Mutating a nanobody against CheW

The target was a CheW protein from Burkholderiales, or possibly one domain of it. CheW is an adaptor that couples bacterial chemoreceptors to the kinase CheA.

Target sequence: MSKSAEFITFYLGDFFFGIIATDVMELNRDLKITPVPKSPKTIRGIVNLRGEIVPAINMHERFKLDSSCPEDGSISIILQSGNLTIAALVDDVGEIIALHQDTFEPPPKNFPETSKELIVGVHKLPNRLLLIVDAKRIASDLTQPQYLHQPEQALLALQQ

Starting nanobody, a VHH of 121 residues: QVQLVESGGGLVQAGGSLRLSCTASGYKFFFYTMAWYRQAPGKERELVAAIDKDGKTNYADSVKGRFTISRDNTKNTVSLQMDSLKPEDTAVYYCNAVAKVELSGEEKNFWGQGTQVTVSS

Computed backbone of the complex, before any changes:
């Protein structure tokens, strides 16, 4: 990524994030999330996206933030990484922004260590940092192998 | 690339109502400010109503209180409810989708083919 690319921007509490637009399939304000018993805290549940069962990721938990997403105000960003589709639950969506790869810097030292692995880079804006992430890192280590070996939980959740 | 398809136009008597619909396909509808423009014969195209990605609306003074714009991001549609129609509302109505890309100055801008609205006395 040596050239300018378009990024979709979003908010989690006081943090501002960007993700490359080609990882984003759609945005939705009103998806119904079905809770899944015994799921990790990072999984708020599943959504039925036109017949496909997609895990809904609590992004505050994924990034280990002390804040929480408003339950009645969250927005779903539908992300694609390879064959994996996820619904990332965020607080709000910002504007599309064009960024050059060569203007990214390493994550700042004071960023929570468990979350630094999720950050591809940062970009300085006049009054804040823009944190660059991608769908692959967000989806990594989310109990997907666990879901693939436990189809009964997904089916039981759909019955509720 | 976005394709916009309008529907709901037609002939109506003054004082009547019509509901226009515009369906977007092939792109990320959520990011666009959606708008309705109209153009009467011999006049310039003018903004009628707009609704941004956050649901904030803007109306031309000539239609305030009579027209209502709304959007449904699940169905990728924007609608214009037109009540208390007047002969002066007769025009071709066009659906429009616009998004600015920050830091580049680029603007994505798409138009539908238009639908005729005719209000008879």
């Amino acid at each position: 990524m040596s050239k300018s690319a378009e990024f979709i921007t979003f908010y989690l509490g006081d943090f501002f994030f960007g993700i490359i637009a080609t990882d984003v399939m759609e945005l939705n304000r009103d998806l119904k999330i079905t809770p899944v018993p015994k799921s990790p805290k990072t999984i708020r549940g599943i959504v039925n996206l036109r017949g496909e069962i997609v895990p809904a990721i609590n992004m505050h938990e994924r990034f280990k933030l002390d804040s929480s997403c408003p339950e009645d105000g969250s927005i779903s960003i539908i992300l694609q990484s390879g064959n994996l589709t996820i619904a990332a639950l965020v607080d709000d969506v910002g504007e599309i922004i064009a960024l050059h790869q060569d203007t990214f810097e390493p994550p700042p030292k004071n960023f929570p260590e468990t979350s630094k692995e999720l950050i591809v880079g940062v970009h300085k804006l006049p009054n804040r940092l823009l944190l660059i992430v991608d769908a692959k890192r967000i989806a990594s280590d989310l109990t997907q192998p666990q879901y693939l070996h436990q189809p009964e939980q997904a089916l039981l959740a759909l019955q509720q | 690339q976005v394709q916009l398809v309008e529907s709901g136009g037609g002939l109506v008597q003054a004082g009547g109502s019509l509901r226009l619909s515009c369906t977007a396909s092939g792109y990320k509808f959520f990011f666009y400010t959606m708008a309705w423009y109209r153009q009467a014969p011999g006049k310039e195209r003018e903004l009628v109503a707009a609704i941004d990605k956050d649901g904030k609306t803007n109306y031309a003074d000539s239609v305030k209180g009579r027209f209502t714009i709304s959007r449904d991001n699940t169905k990728n549609t924007v609608s214009l409810q037109m009540d208390s129609l007047k002969p002066e509302d007769t025009a071709v109505y066009y659906c429009n989708a616009v998004a600015k890309v920050e830091l580049s100055g680029e603007e994505k801008n798409f138009w539908g083919q238009g639908t005729q609205v005719t209000v008879s006395s």

The site lay mostly on beta strands, with residues numbered sequentially along each chain rather than by an antibody scheme. Target Ile8, Leu27, Val93 and Ile96 made a hydrophobic patch, flanked by the charges of Glu6, Arg29 and Glu95. The nanobody began with Phe30 and Phe31 of CDR1 on this patch, Lys53 and Asp54 of CDR2 paired with Glu95 and Arg29, and CDR3 running along the target strand from Glu95 to Ala98. All structures here were computed, and every effect reflects how a predicted interface was rated, with nothing measured.

Step 1. In the starting nanobody, mutated by K28Y+E102L, Lys28 had no lasting contact, while Glu102 lay against target Glu95 and Ile97 and made main-chain hydrogen bonds with Ile96 and Ala98. Predicted binding was weaker, and the variant could not be placed reliably on the target. With no new contacts to inspect, neither mutation could be singled out.

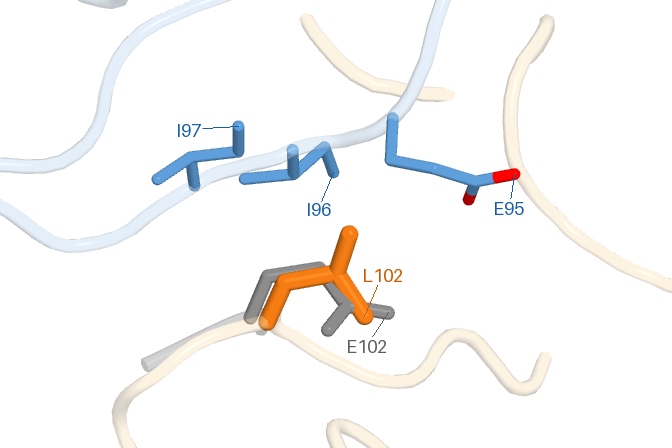
E102L is shown beside target Glu95, Ile96 and Ile97, with the old side chain gray, the new one orange and target residues blue. Dashes in these pictures mark polar contacts in a single prediction; only those that persist from model to model count as bonds in the text.

Step 2. K53R+E102V was also made on the starting design. Binder Lys53 had a salt bridge to target Glu95 and a hydrogen bond with Arg29, and Glu102 lay along the target strand as before. The pair was predicted to strengthen binding and became the best design so far. Arg53 kept the salt bridge and hydrogen bonded to the backbone of target Val93 and Gly94, although it sat near the like charge of Arg29. Val102 preserved the contacts of the glutamate. Elsewhere, binder Tyr27 met target Met25, and framework Thr74 made a hydrogen bond with Arg50. Arginine's extra donors may have helped, as may a valine that favors strand geometry and removes a negative charge beside Glu95.

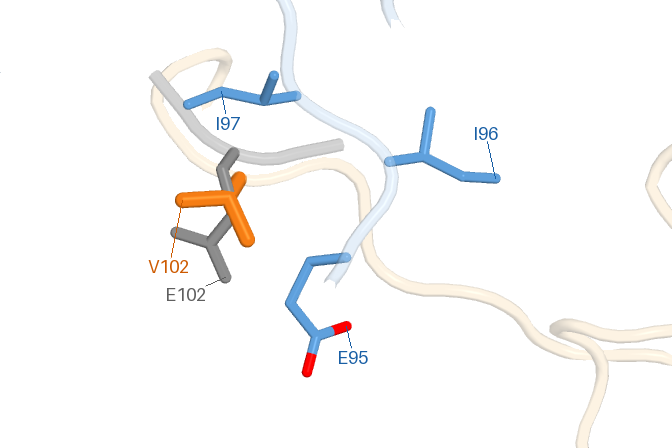
E102V is shown with target Glu95, Ile96 and Ile97.

Step 3. K28H+R53F replaced two basic residues of the binder. In the best design so far, Lys28 formed a salt bridge with target Glu6 and touched Ile96, and Arg53 held Val93, Gly94 and Glu95. Computed binding went down sharply, and no dependable binding mode emerged. Phenylalanine can supply neither the charge nor the hydrogen bonds of arginine, a likely cost, though the shorter and mostly neutral histidine may have contributed.

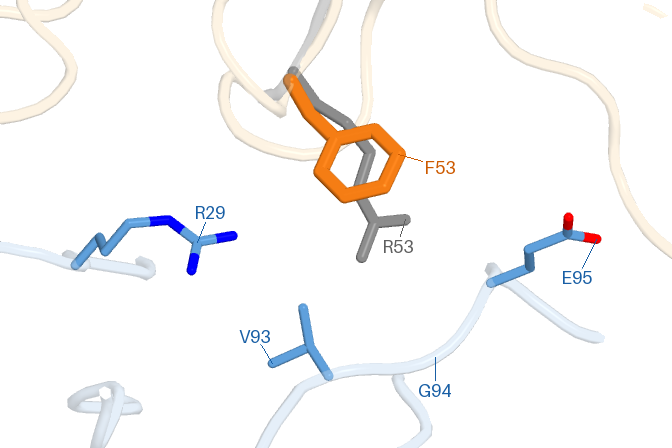
R53F is shown with target Arg29, Val93, Gly94 and Glu95.

Step 4. F31L+R53Y changed binder Phe31, which rested on target Ile8, Leu27, Val93, Glu95 and Ile96, together with Arg53, the partner of Glu95. The variant underperformed badly in silico, and its position on the target was uncertain. Leucine probably covered less of the patch than the ring had, and tyrosine could not replace a salt bridge. Either loss might have been enough.

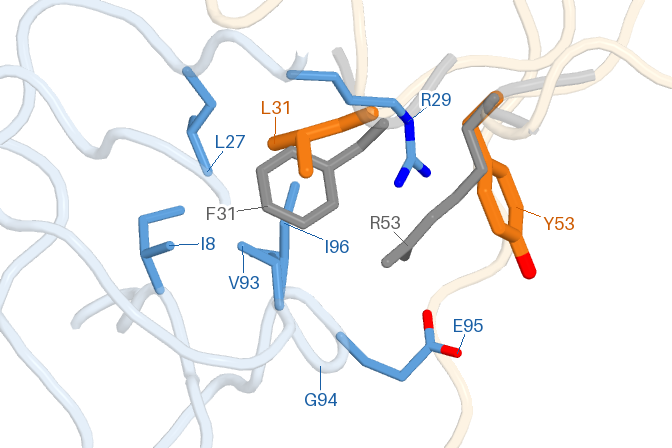
F31L+R53Y is laid onto the earlier design's pose, among target Ile8, Leu27, Arg29, Val93, Glu95 and Ile96.

Step 5. K28S+F30V stayed within CDR1, where Lys28 reached target Glu6 and Ile96, and Phe30 sat against Leu27, Arg29, Ile75 and Val93. Predicted binding was much weaker. Ser28 made no persistent contact and Val30 reached only Leu27. Binder Tyr27 exchanged Met25 for Ile8 and Phe31 picked up Gly94, while the bonds from binder Asp54 to target Arg29 and from Thr74 to Arg50 disappeared. The smaller side chains apparently let the nanobody shift, disturbing contacts beyond the mutated loop.

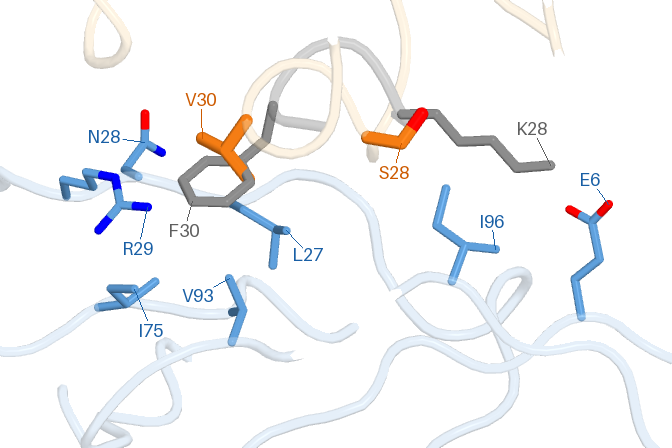
K28S+F30V is shown with target Glu6, Leu27, Arg29, Ile75, Val93 and Ile96.

Step 6. With R53E+L103I, the mutated binder residues were Arg53, bonded to target Val93, Gly94 and Glu95, and Leu103 of CDR3, which leaned on Ile97. The combination was predicted to weaken binding greatly and gave no trustworthy complex. A glutamate might have suited nearby Arg29, but it would have faced Glu95 and could not donate hydrogen bonds to the backbone. That seemed a likelier cause than the conservative isoleucine, although the two were not separated.

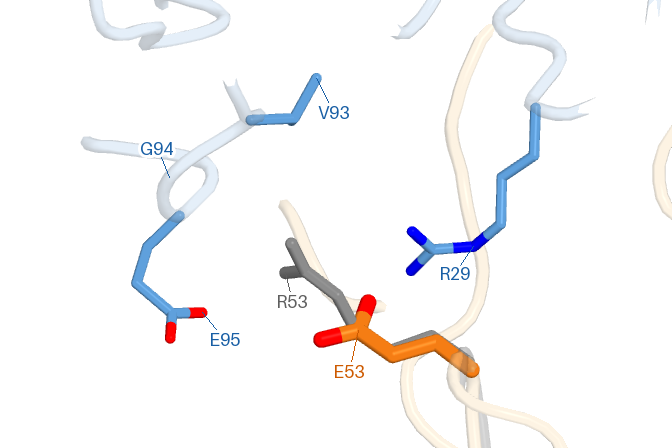
R53E is laid onto the earlier design's pose, near target Arg29, Val93, Gly94 and Glu95.

Step 7. F30D+R53V removed the binder's ring from target Leu27, Arg29, Ile75 and Val93, and its arginine from beside Glu95. Computed binding fell steeply, with the docking left unresolved. Aspartate would have put a charge against largely nonpolar surface, which Arg29 presumably could not offset, and valine had no polar group with which to stand in for Arg53.

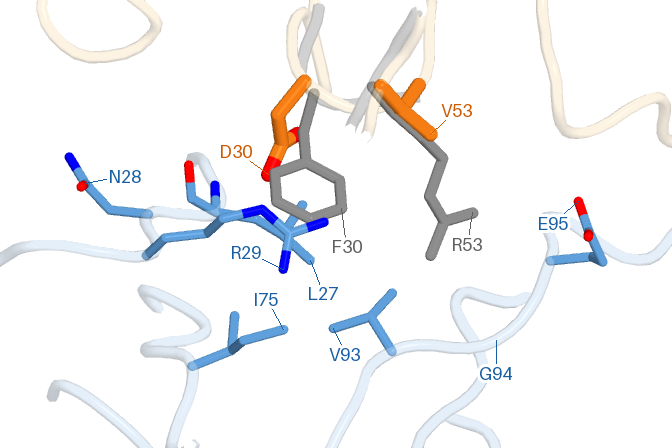
F30D+R53V is laid onto the earlier design's pose, with target Leu27, Arg29, Ile75, Val93 and Glu95.

Step 8. Y27N+V98R involved binder Tyr27, which touched target Ala21 and Met25, and Val98 of CDR3, which had no stable contact. This variant outperformed the best design so far in silico and took its place. Asn27 stayed against Met25 and added hydrogen bonds to the backbone of target Ala21 and Val24, suggesting that a small amide suited this exposed main chain better than a large ring. Arg98 stayed clear of the target, so the contacts did not explain any share it had in the gain.

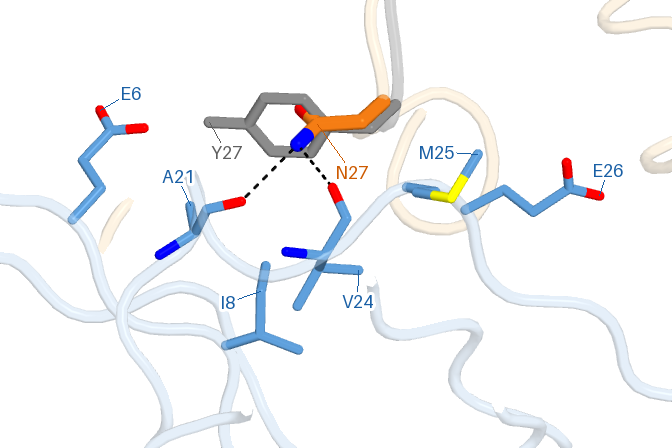
Y27N is shown with target residues including Ala21, Val24 and Met25.

Step 9. F30V+F31N replaced both CDR1 phenylalanines, which together covered the target from Ile8 and Ile96 across Leu27 and Val93 to Ile75. Predicted binding was far weaker, and no convincing placement was found. A short branched side chain and a polar amide probably left too much of the hydrophobic patch uncovered.

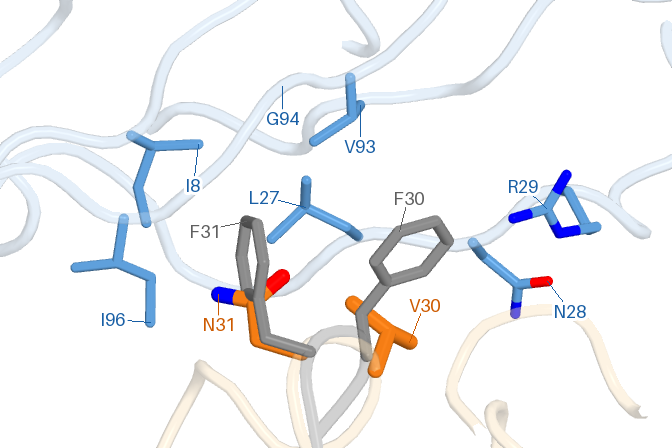
F30V+F31N is laid onto the earlier design's pose, over target Ile8, Leu27, Arg29, Val93 and Ile96.

Step 10. F31Y+K100R altered binder Phe31, on the hydrophobic patch, and Lys100, which only grazed target Ile96. Computed binding went down by a large margin. Tyr31 retained the ring's contacts and added a hydrogen bond to the backbone of target Thr9, while Arg100 brushed Glu95 and Ile96. Binder Arg53, however, lost its salt bridge to Glu95 and moved away from Arg29. The hydroxyl may have nudged the interface, or Arg100 may have competed for Glu95. Either way, the new hydrogen bond did not compensate.

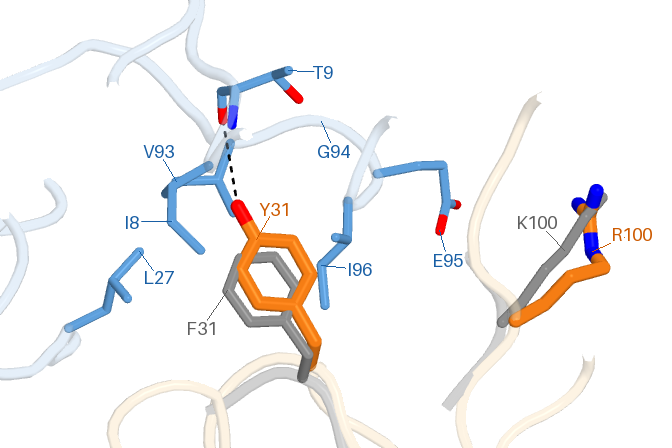
F31Y+K100R is shown with target Ile8, Thr9, Leu27, Val93, Glu95 and Ile96.

Step 11. K28L+G105N exchanged binder Lys28, with its salt bridge to target Glu6 and contact with Ile96, and Gly105, a CDR3 residue with no regular contact. The pair was predicted to strengthen binding greatly and became the best design so far. Leu28 settled against target Ile8 and Ala21, while Asn105 remained off the interface. Burying leucine on nonpolar surface was plausibly worth more than the salt bridge, an option that the serine of step 5 had lacked. An effect of Asn105 on the shape of CDR3 could not be excluded.

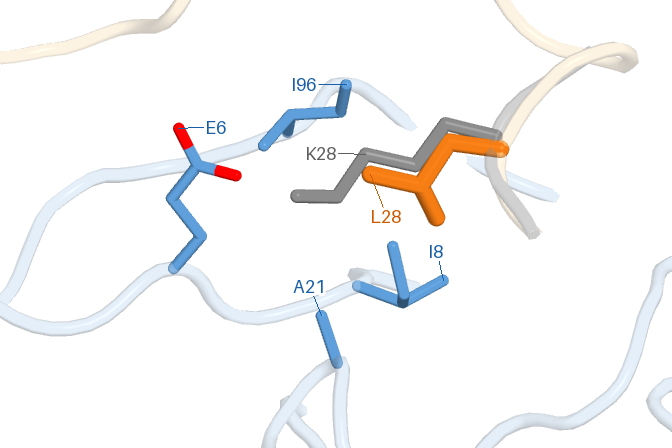
K28L is shown with target Glu6, Ile8, Ala21 and Ile96.

Step 12. N27D+F31D put acids in place of binder Asn27, hydrogen bonded to target Ala21 and Val24, and Phe31, central to the patch. The variant underperformed severely in silico and had no well-defined position. Aspartate lacks asparagine's donor group, and at position 31 it would have buried a charge among hydrophobic residues near Glu95. Both changes were probably costly.

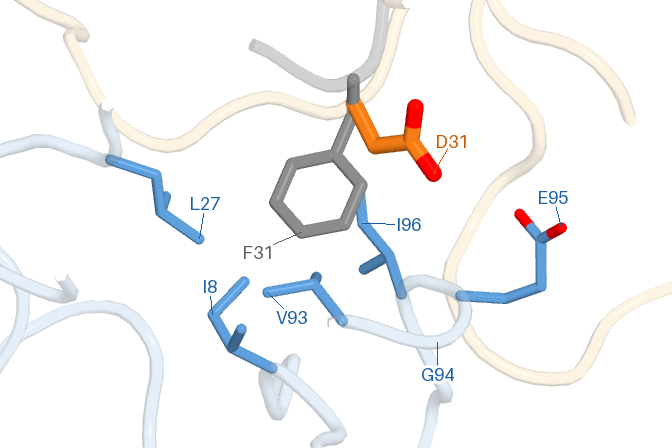
F31D is laid onto the earlier design's pose, among target Ile8, Leu27, Val93, Glu95 and Ile96.

Step 13. F30W+S104D changed binder Phe30, against target Leu27, Arg29, Ile75 and Val93, and Ser104, in marginal contact with Ala98. Computed binding went down. Trp30 kept Leu27, Arg29 and Ile75 and gained Asn28, but lost Val93. Asp104 came to rest on Ala98, and binder Arg53 no longer lay near Arg29. The larger ring may have fitted less deeply into the patch, though the new acid could also have been responsible.

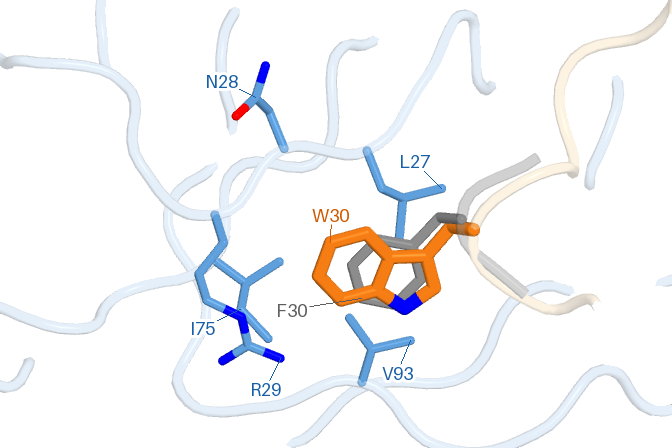
F30W is shown with target Leu27, Asn28, Arg29, Ile75 and Val93.

Step 14. F30R+K100R placed arginine at binder Phe30, whose neighbors included target Leu27 and Arg29, and at Lys100, on the fringe of Ile96. Predicted binding was much weaker, with no credible arrangement of the two chains. Arg30 would have brought a positive charge onto nonpolar surface beside Arg29. Since K100R also accompanied the loss in step 10, it could not be assumed harmless.

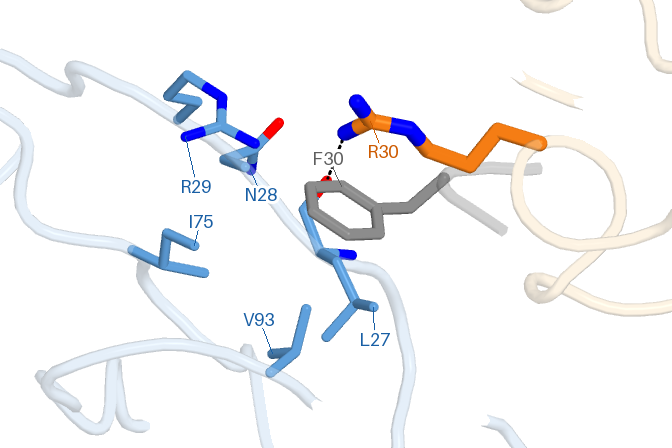
F30R is shown with target Leu27, Asn28, Arg29, Ile75 and Val93.

Step 15. N27S+F31V mutated binder Asn27, at target Ala21, Val24 and Met25, and the Phe31 ring spanning the patch. This was predicted to weaken binding substantially. Ser27 kept Val24 and Met25 and made a main-chain hydrogen bond with target Leu27, but lost Ala21. Val31 touched only Ile96, and binder Arg53 switched its salt bridge from Glu95 to Asp92. The lost hydrophobic coverage was the likeliest cause, with serine's part unresolved.

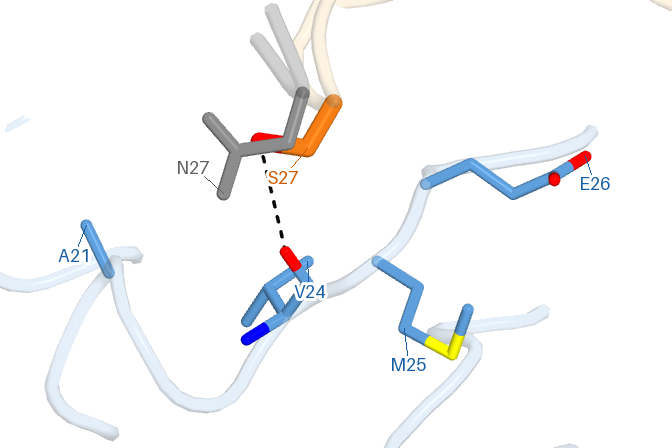
N27S is shown with target Ala21, Val24, Met25 and Glu26.

The best design overall came from step 11 and carried Y27N+K28L+K53R+V98R+E102V+G105N. Its interface was confidently modelled, and its predicted binding was far stronger than that of the starting nanobody.

Final sequence: QVQLVESGGGLVQAGGSLRLSCTASGNLFFFYTMAWYRQAPGKERELVAAIDRDGKTNYADSVKGRFTISRDNTKNTVSLQMDSLKPEDTAVYYCNARAKVVLSNEEKNFWGQGTQVTVSS

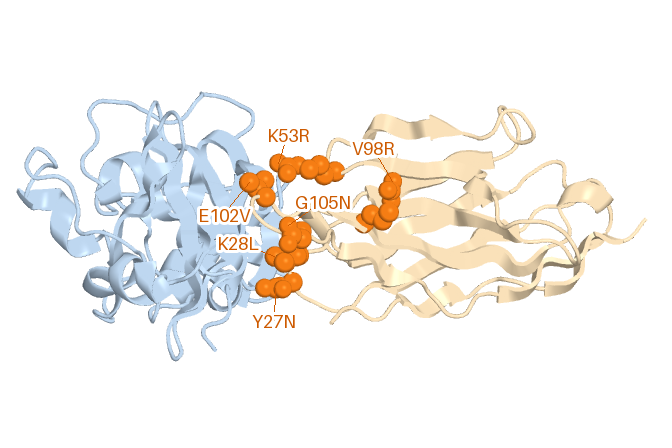
The whole final complex is shown with the target pale blue, the binder pale orange and side chains that differ from the start as orange spheres.

For this target, the predictions favored a hydrophobic CDR1 core, with phenylalanines at binder positions 30 and 31 covering target Ile8, Leu27, Ile75, Val93 and Ile96, and leucine at 28 reaching Ile8 and Ala21. Around it, they favored asparagine at 27 for the backbone of Ala21 and Val24, and arginine at 53 for Glu95 and the adjoining backbone. In CDR3 they favored valine at 102, pairing main chain to main chain with the target strand between the nonpolar Val101 and Leu103. The salt bridges from binder Asp54 to target Arg29 and from binder Lys108 to target Glu6 were retained but never tested directly.

The predictions argued against smaller, polar or charged residues at 30 and 31, and even tyrosine at 31 or tryptophan at 30 came with losses, as did every variant without a positive charge at 53. Because mutations always came in pairs, these preferences remain inferences about modelled binding.